Engineer: The target is a group 1 truncated hemoglobin from Pseudomonadota, with this sequence: MTSLYDKLGGAPAVEAAVDIFYGKVLADARIKHFFSSTDMARQRQHQKSFLTFAFGGPNAYHGRNMRAAHQQLVDKLGLDDSHFDAVVENLAATLGALGVPQALIAEVGQVAASVRDDVLGR

The starting minibinder is: PFFFELAEAFYREALAIIEEAMDNPDLSEGEYSILYLMLTGLQAFMRAIIRRLAAEGAPEEELRRRQRELQEARLRSDRRFLRRIRQ

Predicted complex (target, then binder):
């Protein structure tokens, strides 16, 4: 039995939407500098710090220490509300273009807002 | 239920593509962090799907399956992060 998904073009349409989402995020002025190839020295410095922190005591890799490592990355890169917003807004725009109902898109925003502070280490 | 199949297909395809990108050993910390935010957005999307399906009376077993799928994706994200910081 052919599903509605298949009748609407299936995998190619979804793949196109995913490419659009990925492309929107990579091109967003609030974010695109994170993908600069000219940031090699900064990358090496952050990678060394990250590894040093992550190789703490025997249980460092579970629970609190994993969250602390993510927090340190957030702090060092200066991740903030504008980066979070850029990702969520571009996801919402992509879902809208795909035809996802606006009520579901609004709920995505509410769910994302509920985890914003955890993600940004606040 | 009317666009849930499409929404879930988008989630699964985007998740697969982003997870493949996150397995790239040459990612900068900045690149990794933005991909991580994208995964967070996808997780919010799937949670919203589950909430809407529950509100529309979807069978409990169907909800539990999607919740397990989401939990497994979170575990893969944690394992990927641990492997990265050990390299």
């Amino acid at each position: 039995m052919t599903s509605l998904y298949d009748k609407l073009g299936g995998a190619p349409a979804v793949e196109a939407a995913v490419d659009i989402f990925y492309g929107k995020v990579l091109a967003d002025a609030r974010i695109k500098h994170f993908f600069s190839s000219t940031d090699m020295a900064r990358q090496r410095q952050h990678q060394k710090s990250f590894l040093t922190f992550a190789f703490g005591g025997p249980n460092a890799y579970h629970g609190r220490n994993m969250r602390a490592a993510h927090q340190q990355l957030v702090d060092k890169l200066g991740l903030d509300d504008s980066h979070f917003d850029a990702v969520v807004e571009n996801l919402a725009a992509t879902l809208g273009a795909l035809g996802v109902p606006q009520a579901l898109i609004a709920e995505v925003g509410q769910v994302a807002a509920s985890v914003r502070d955890d993600v940004l280490g606040r | 239920p009317f666009f849930f199949e499409l929404a879930e297909a988008f989630y699964r395809e985007a998740l697969a593509i982003i997870e493949e990108a996150m397995d790239n050993p040459d990612l900068s910390e900045g690149e990794y962090s933005i991909l991580y935010l994208m995964l967070t957005g996808l997780q919010a999307f799937m949670r919203a799907i589950i909430r809407r399906l529950a509100a529309e009376g979807a069978p409990e077993e169907e909800l539990r399956r999607r919740q397990r799928e989401l939990q497994e994706a979170r575990l893969r994200s944690d394992r990927r992060f641990l492997r990265r910081i050990r390299q």

Analyst: All structures and changes in binding here are computed predictions, not measurements.

Engineer: The first trial changes the binder's alanine 9 to leucine, alanine 48 to valine and arginine 86 to phenylalanine. Is it predicted to outperform the starting design?

Analyst: No, it underperforms, so the start remains the working design. Leu9 adds a contact with target Val14, Val48 adds target Val111, and position 86 trades target Tyr61 for Asn65 and Ala69. However, binder Phe10 and Phe45 lose target Phe21 and Leu104, respectively. The added bulk may unsettle these aromatic side chains.

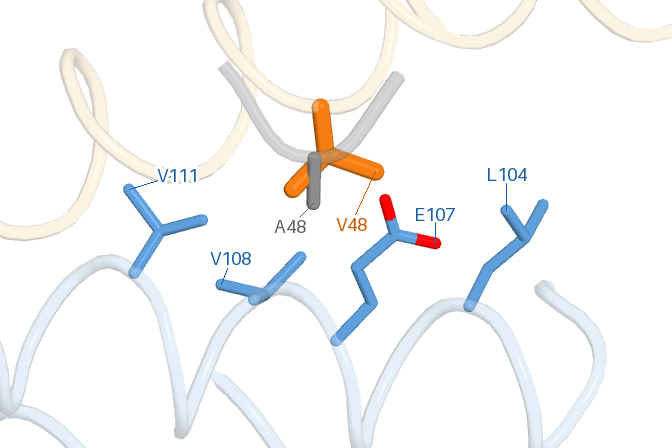
Alanine 48 to valine near target Glu107, Val108 and Val111, with the old side chain gray, the new one orange and target residues blue. Each close-up shows one of several predicted models, with close polar atoms joined by dashes; the text follows the consensus of the predictions, so the two can differ.

Engineer: How do arginine 51 to tyrosine and phenylalanine 81 to leucine affect the modelled bound state?

Analyst: It is greatly destabilised, with no reliable placement of the binder. In the working design, Arg51 on the second helix meets target Glu107 and Val111, while Phe81 on the third rests against target Met66, Ala69 and His70. Losing a positive charge beside Glu107 could matter, but the replacements cannot be judged separately.

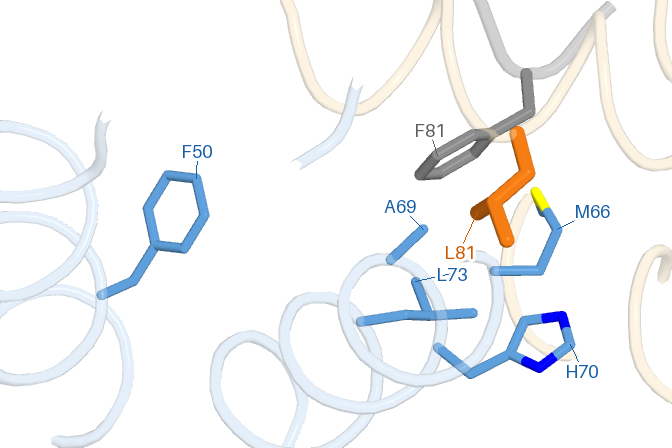
Phenylalanine 81 to leucine near target Met66, Ala69 and His70.

Engineer: In the model, do serine 33 to valine and alanine 44 to tyrosine tighten or loosen the complex?

Analyst: They loosen it severely, leaving its geometry uncertain. Both sites are on the binder's second helix, Ser33 against target Leu79 and Ala44 against target Val111 and Ala112. A tyrosine ring plausibly cannot fit where a methyl group sits, though the valine may contribute.

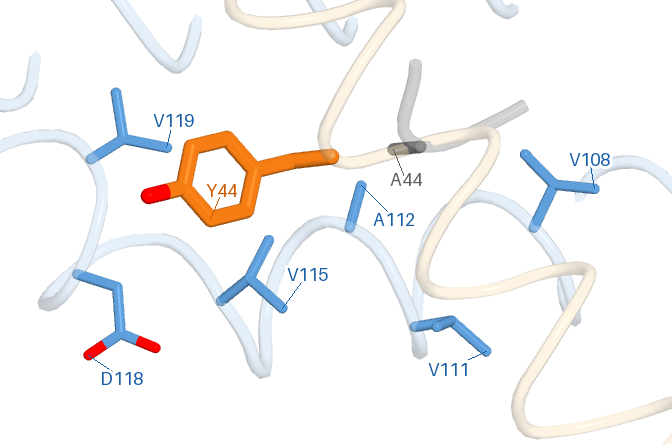
Alanine 44 to tyrosine near target Val111, Ala112 and Val115.

Engineer: Categorise the predicted effect of glutamate 13 to aspartate, isoleucine 17 to leucine and phenylalanine 45 to asparagine.

Analyst: Strongly affinity-reducing, and no dependable complex emerges. The original Glu13 and Ile17, on the first helix, both touch target Val18, and Phe45 lies among target Leu95, Leu104 and Val108. A small polar amide is a poor match for that oily patch, making Asn45 my main suspect.

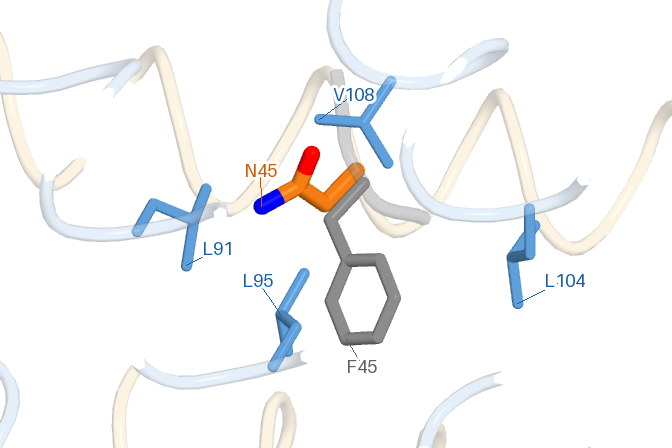
Phenylalanine 45 to asparagine, overlaid on the earlier design's pose, near target Leu95, Leu104 and Val108.

Engineer: Do phenylalanine 10 to valine, leucine 37 to isoleucine and glutamine 87 to valine weaken predicted binding?

Analyst: Yes, greatly, and the binder shifts. Phe10 fills a pocket of target Ala17, Val18, Phe21, Leu91, Thr94, Leu95 and Leu98, whereas valine reaches only Ala17. Position 37 exchanges target His83 for Val119, and position 87 has no lasting contact either way. Emptying the hydrophobic pocket is the likeliest cause.

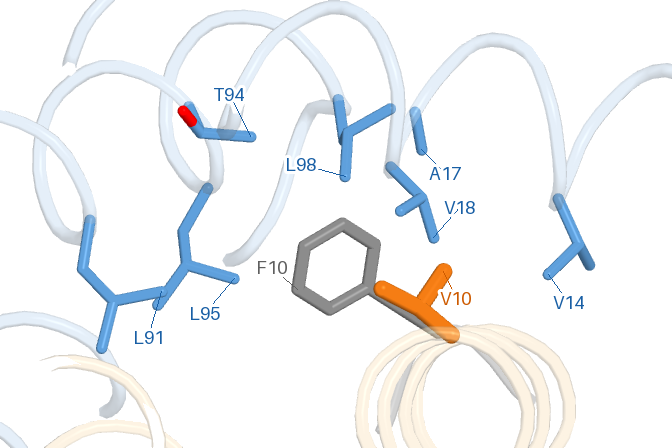
Phenylalanine 10 to valine near target Ala17, Val18, Leu91 and Leu95.

Engineer: With arginine 84 to glutamate and arginine 86 to valine, should the variant outperform the working design?

Analyst: No, it is predicted to underperform. Near the binder's C-terminus, position 84 loses a marginal contact with target Leu51, while Val86 still meets target Tyr61. Binder Glu5 even gains target Tyr5. These contacts do not explain the decline.

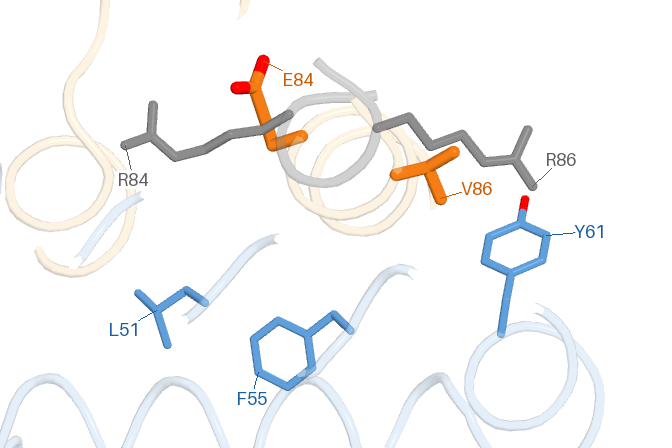
Arginine 86 to valine and arginine 84 to glutamate near target Leu51 and Tyr61.

Engineer: What do glycine 41 to alanine and arginine 84 to glutamine do to the computed bound state?

Analyst: They stabilise it, and both enter the working design. Gly41, in the middle of the second helix, only brushes target Leu91 and Val108. Alanine also lightly reaches target Val87 and Val88, while Gln84 has no persistent target contact. The methyl group may fill a small hydrophobic gap and steady the helix, although its effect is not isolated.

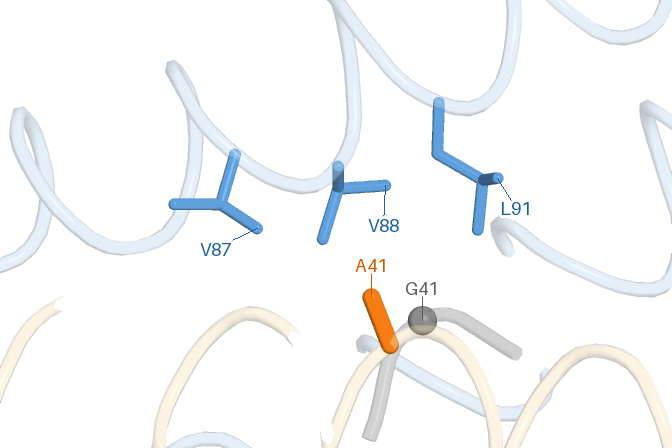
Glycine 41 to alanine near target Val87, Val88 and Leu91.

Engineer: Is the modelled complex tighter or looser with phenylalanine 3 to tryptophan, glutamate 29 to methionine and leucine 37 to aspartate?

Analyst: Much looser. Trp3 adds target Leu104, but Met29 gives up the glutamate's salt bridge to target Lys76. Leu37 contacts target His83, Phe84 and Val87, and aspartate keeps only Phe84. Both the lost charge pair and a carboxylate in a largely nonpolar site are probably costly.

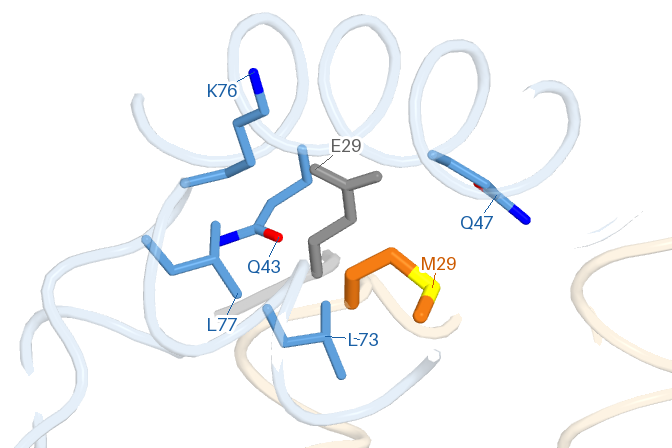
Glutamate 29 to methionine near target Gln47, Leu73, Lys76 and Leu77.

Engineer: How would you classify glutamate 31 to alanine, methionine 38 to phenylalanine and phenylalanine 45 to leucine?

Analyst: Strongly affinity-reducing in the prediction, with the binder displaced. Ala31 still touches target Phe35. Position 38 keeps target Phe21, Val25 and Val87 but swaps Tyr22 for Ile31, and Leu45 loses target Leu104. A rigid ring may fit less well than flexible methionine, and the smaller leucine may underfill its site.

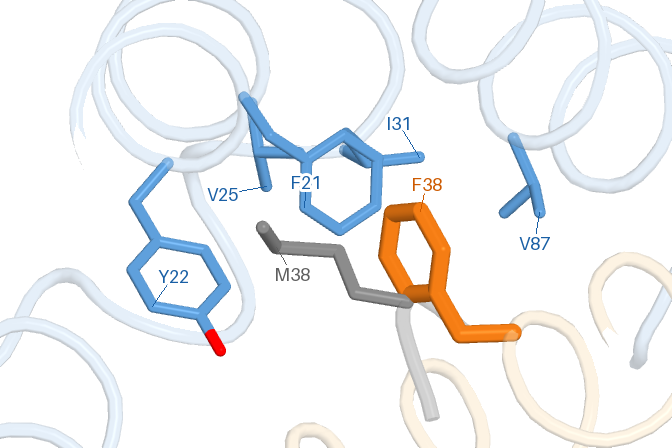
Methionine 38 to phenylalanine near target Phe21, Tyr22, Val25 and Ile31.

Engineer: Is binding expected to weaken with alanine 41 to glycine and leucine 82 to glutamine?

Analyst: Yes, sharply. Gln82 keeps the leucine's contact with target Tyr61, adds a hydrogen bond to it and reaches target Arg64. Gly41, however, loses the light contacts with target Val87 and Val88. This fits a useful role for the alanine's methyl group, though Gln82 may carry its own cost.

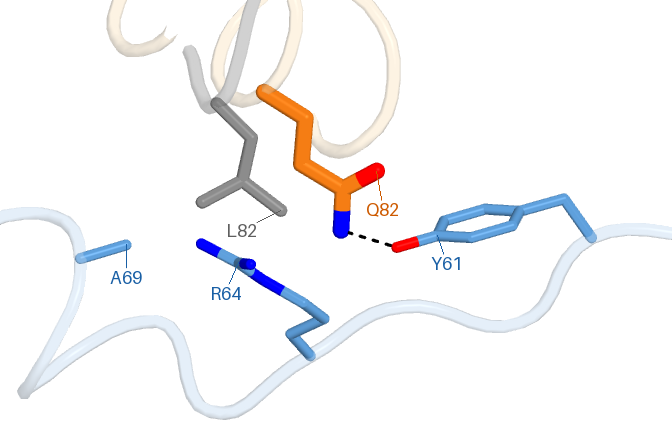
Leucine 82 to glutamine near target Tyr61 and Arg64.

Engineer: Do phenylalanine 2 to tyrosine, phenylalanine 3 to glutamine and isoleucine 34 to leucine outperform the working design?

Analyst: No, predicted binding is weaker. In the N-terminal loop, positions 2 and 3 retain target Leu4 and Pro101, respectively. Leu34 trades target Phe34 for Val25, and nearby binder Leu37 loses target Phe84. Isoleucine's branching may suit this aromatic region better, but that is tentative.

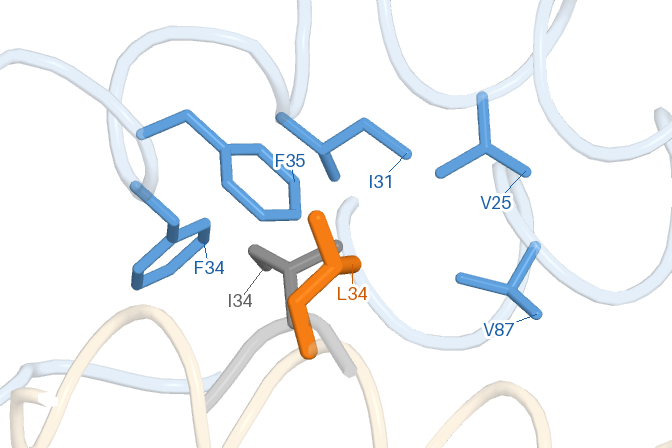
Isoleucine 34 to leucine near target Val25, Ile31, Phe34 and Phe35.

Engineer: How does the modelled bound state respond to phenylalanine 3 to serine, leucine 27 to valine and leucine 35 to tyrosine?

Analyst: It is stabilised, and all three carry forward. On the second helix, Leu35 simply rests against target Tyr22. Tyrosine adds a hydrogen bond to it and reaches target Phe35, a plausible gain from a ring with a polar tip. Ser3 leaves target Pro101, and binder Phe2 moves from target Leu4 onto Val100, Pro101 and Leu104, which may also help. Position 27 stays clear of the target.

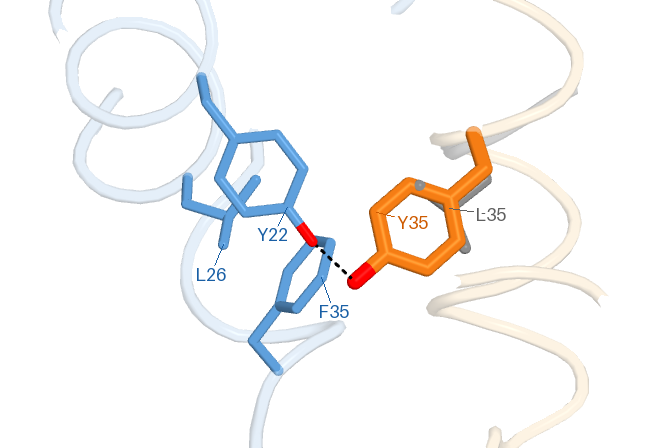
Leucine 35 to tyrosine near target Tyr22, Leu26 and Phe35.

Engineer: Do arginine 47 to glutamate, phenylalanine 81 to leucine and isoleucine 85 to phenylalanine tighten or loosen the predicted complex?

Analyst: They tighten it and join the working design. Glu47 keeps target Val111, and Leu81 keeps target Met66, Ala69, His70 and Leu73. Position 85 moves from target Ala69 and Leu73 to Gln72, Leu73 and Leu77, so the ring may cover that helix better. Leu81 also appears in the second trial, so its earlier setback seems to depend on the accompanying replacement or the background.

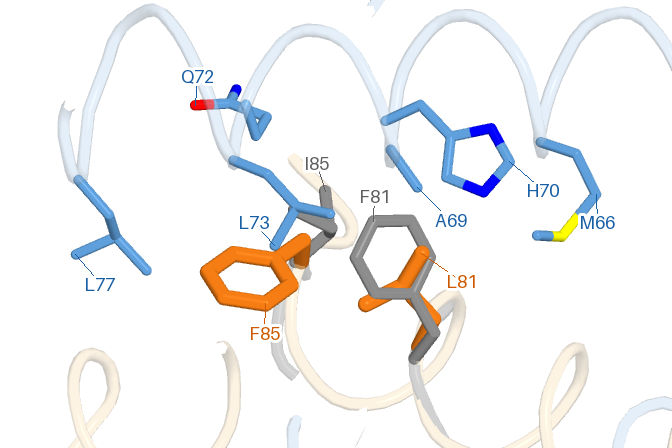
Phenylalanine 81 to leucine and isoleucine 85 to phenylalanine near target Met66, His70, Leu73 and Leu77.

Engineer: In which category does the model put leucine 37 to lysine, arginine 79 to lysine and leucine 82 to valine?

Analyst: Strongly affinity-reducing, with no trustworthy bound arrangement. In the working design, Leu37 nestles among target Leu79, His83, Phe84 and Val87. Binder Arg79 only grazes target Phe53, and Leu82 meets target Asn65 and Met66. As with aspartate, a charge at position 37 is the likeliest problem.

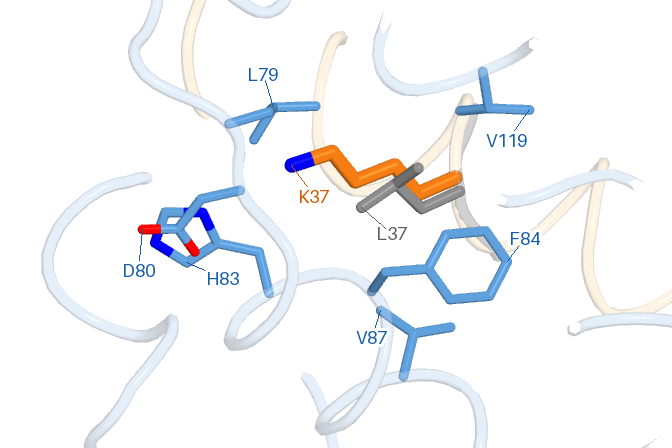
Leucine 37 to lysine, overlaid on the earlier design's pose, near target Leu79, His83, Phe84 and Val87.

Engineer: Do phenylalanine 45 to tryptophan, arginine 51 to histidine and leucine 82 to isoleucine weaken computed binding?

Analyst: No, it looks about the same, so the working design stays. Trp45 keeps target Leu95, Val100 and Val108 and adds Leu104. His51 forms a hydrogen bond to target Glu107 in place of a salt bridge, and Ile82 keeps the leucine's partners. Some contacts near the binder's N-terminus disappear, so gains and losses may cancel.

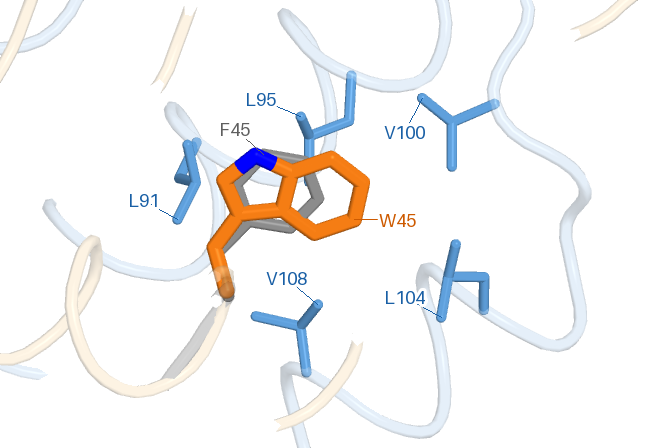
Phenylalanine 45 to tryptophan near target Leu95, Val100, Leu104 and Val108.

Engineer: Is a variant with phenylalanine 2 to leucine and aspartate 26 to glutamine predicted to outperform the working design?

Analyst: No, it is on par and is not adopted. Leu2 keeps target Pro101 but loses Val100 and Leu104. Gln26 skims target Ala41 and His46 as well as the aspartate's neighbour, Arg42. Both loop positions appear fairly tolerant.

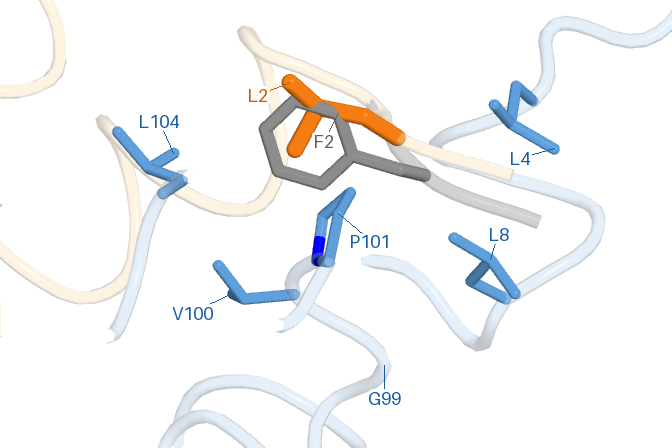
Phenylalanine 2 to leucine near target Val100, Pro101 and Leu104.

Engineer: How would you characterise the predicted bound state with glutamate 5 to lysine, serine 33 to leucine and alanine 41 to leucine?

Analyst: It is destabilised. Leu33 adds target Leu73, Val74 and Leu77 to Leu79, and Leu41 presses on target Phe84, Val87, Val88 and Ala112. Yet Lys5 loses target Tyr5, and other contacts with the target's N-terminal helix vanish. The extra bulk may wedge the partners apart, though the charge reversal could also matter.

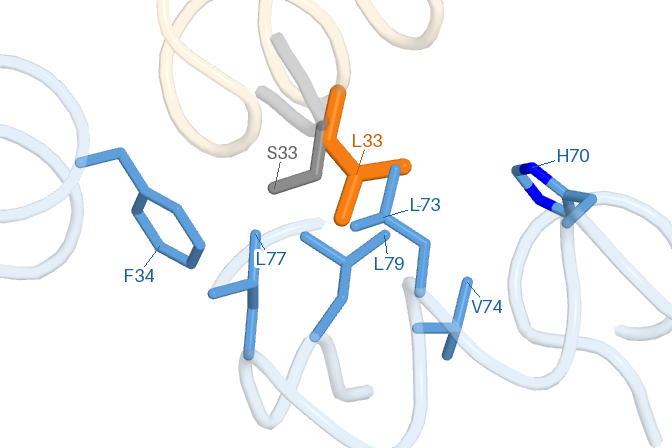
Serine 33 to leucine near target Leu73, Val74, Leu77 and Leu79.

Engineer: Which design is best overall?

Analyst: The one from the thirteenth trial, predicted to bind far better than the start, with a confidently modelled interface. It carries Ser3, Val27, Tyr35, Ala41, Glu47, Leu81, Gln84 and Phe85: PFSFELAEAFYREALAIIEEAMDNPDVSEGEYSIYYLMLTALQAFMEAIIRRLAAEGAPEEELRRRQRELQEARLRSDRRLLRQFRQ

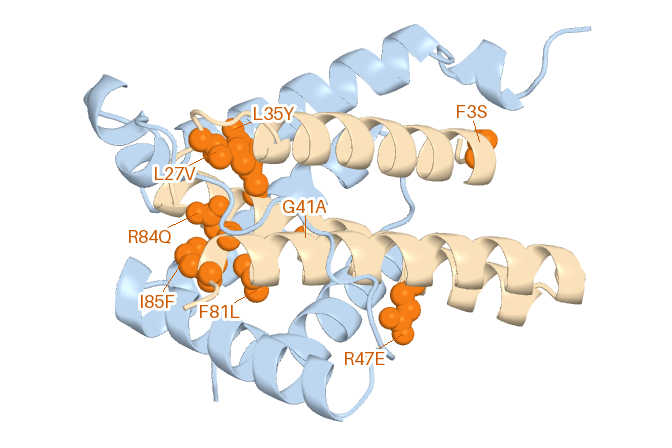
The final complex, with the target pale blue, the binder pale orange and side chains that differ from the start as orange spheres.

Engineer: What does this target want from a binder?

Analyst: The predictions favor a broad hydrophobic interface, although grouped replacements leave individual credit uncertain. Binder Phe10 fills the pocket around target Val18, Phe21 and Leu95. Along the second helix, Ile34, Leu37 and Met38 supply well-fitted nonpolar side chains, and position 45 suits a large aromatic, phenylalanine or tryptophan. Leu81 and Phe85 cover the target helix around Leu73.

Polar groups are favored where they have partners: binder Tyr35 with target Tyr22, Tyr36 with His70, Glu29 with Lys76, Glu31 with Arg42, and Arg51 with Glu107.

Positions 33, 41 and 44 appear best kept small, with alanine preferred to glycine at 41. The predictions argue against shrinking residues 10 or 45, placing a charge at 37, or adding bulk merely to gain contacts.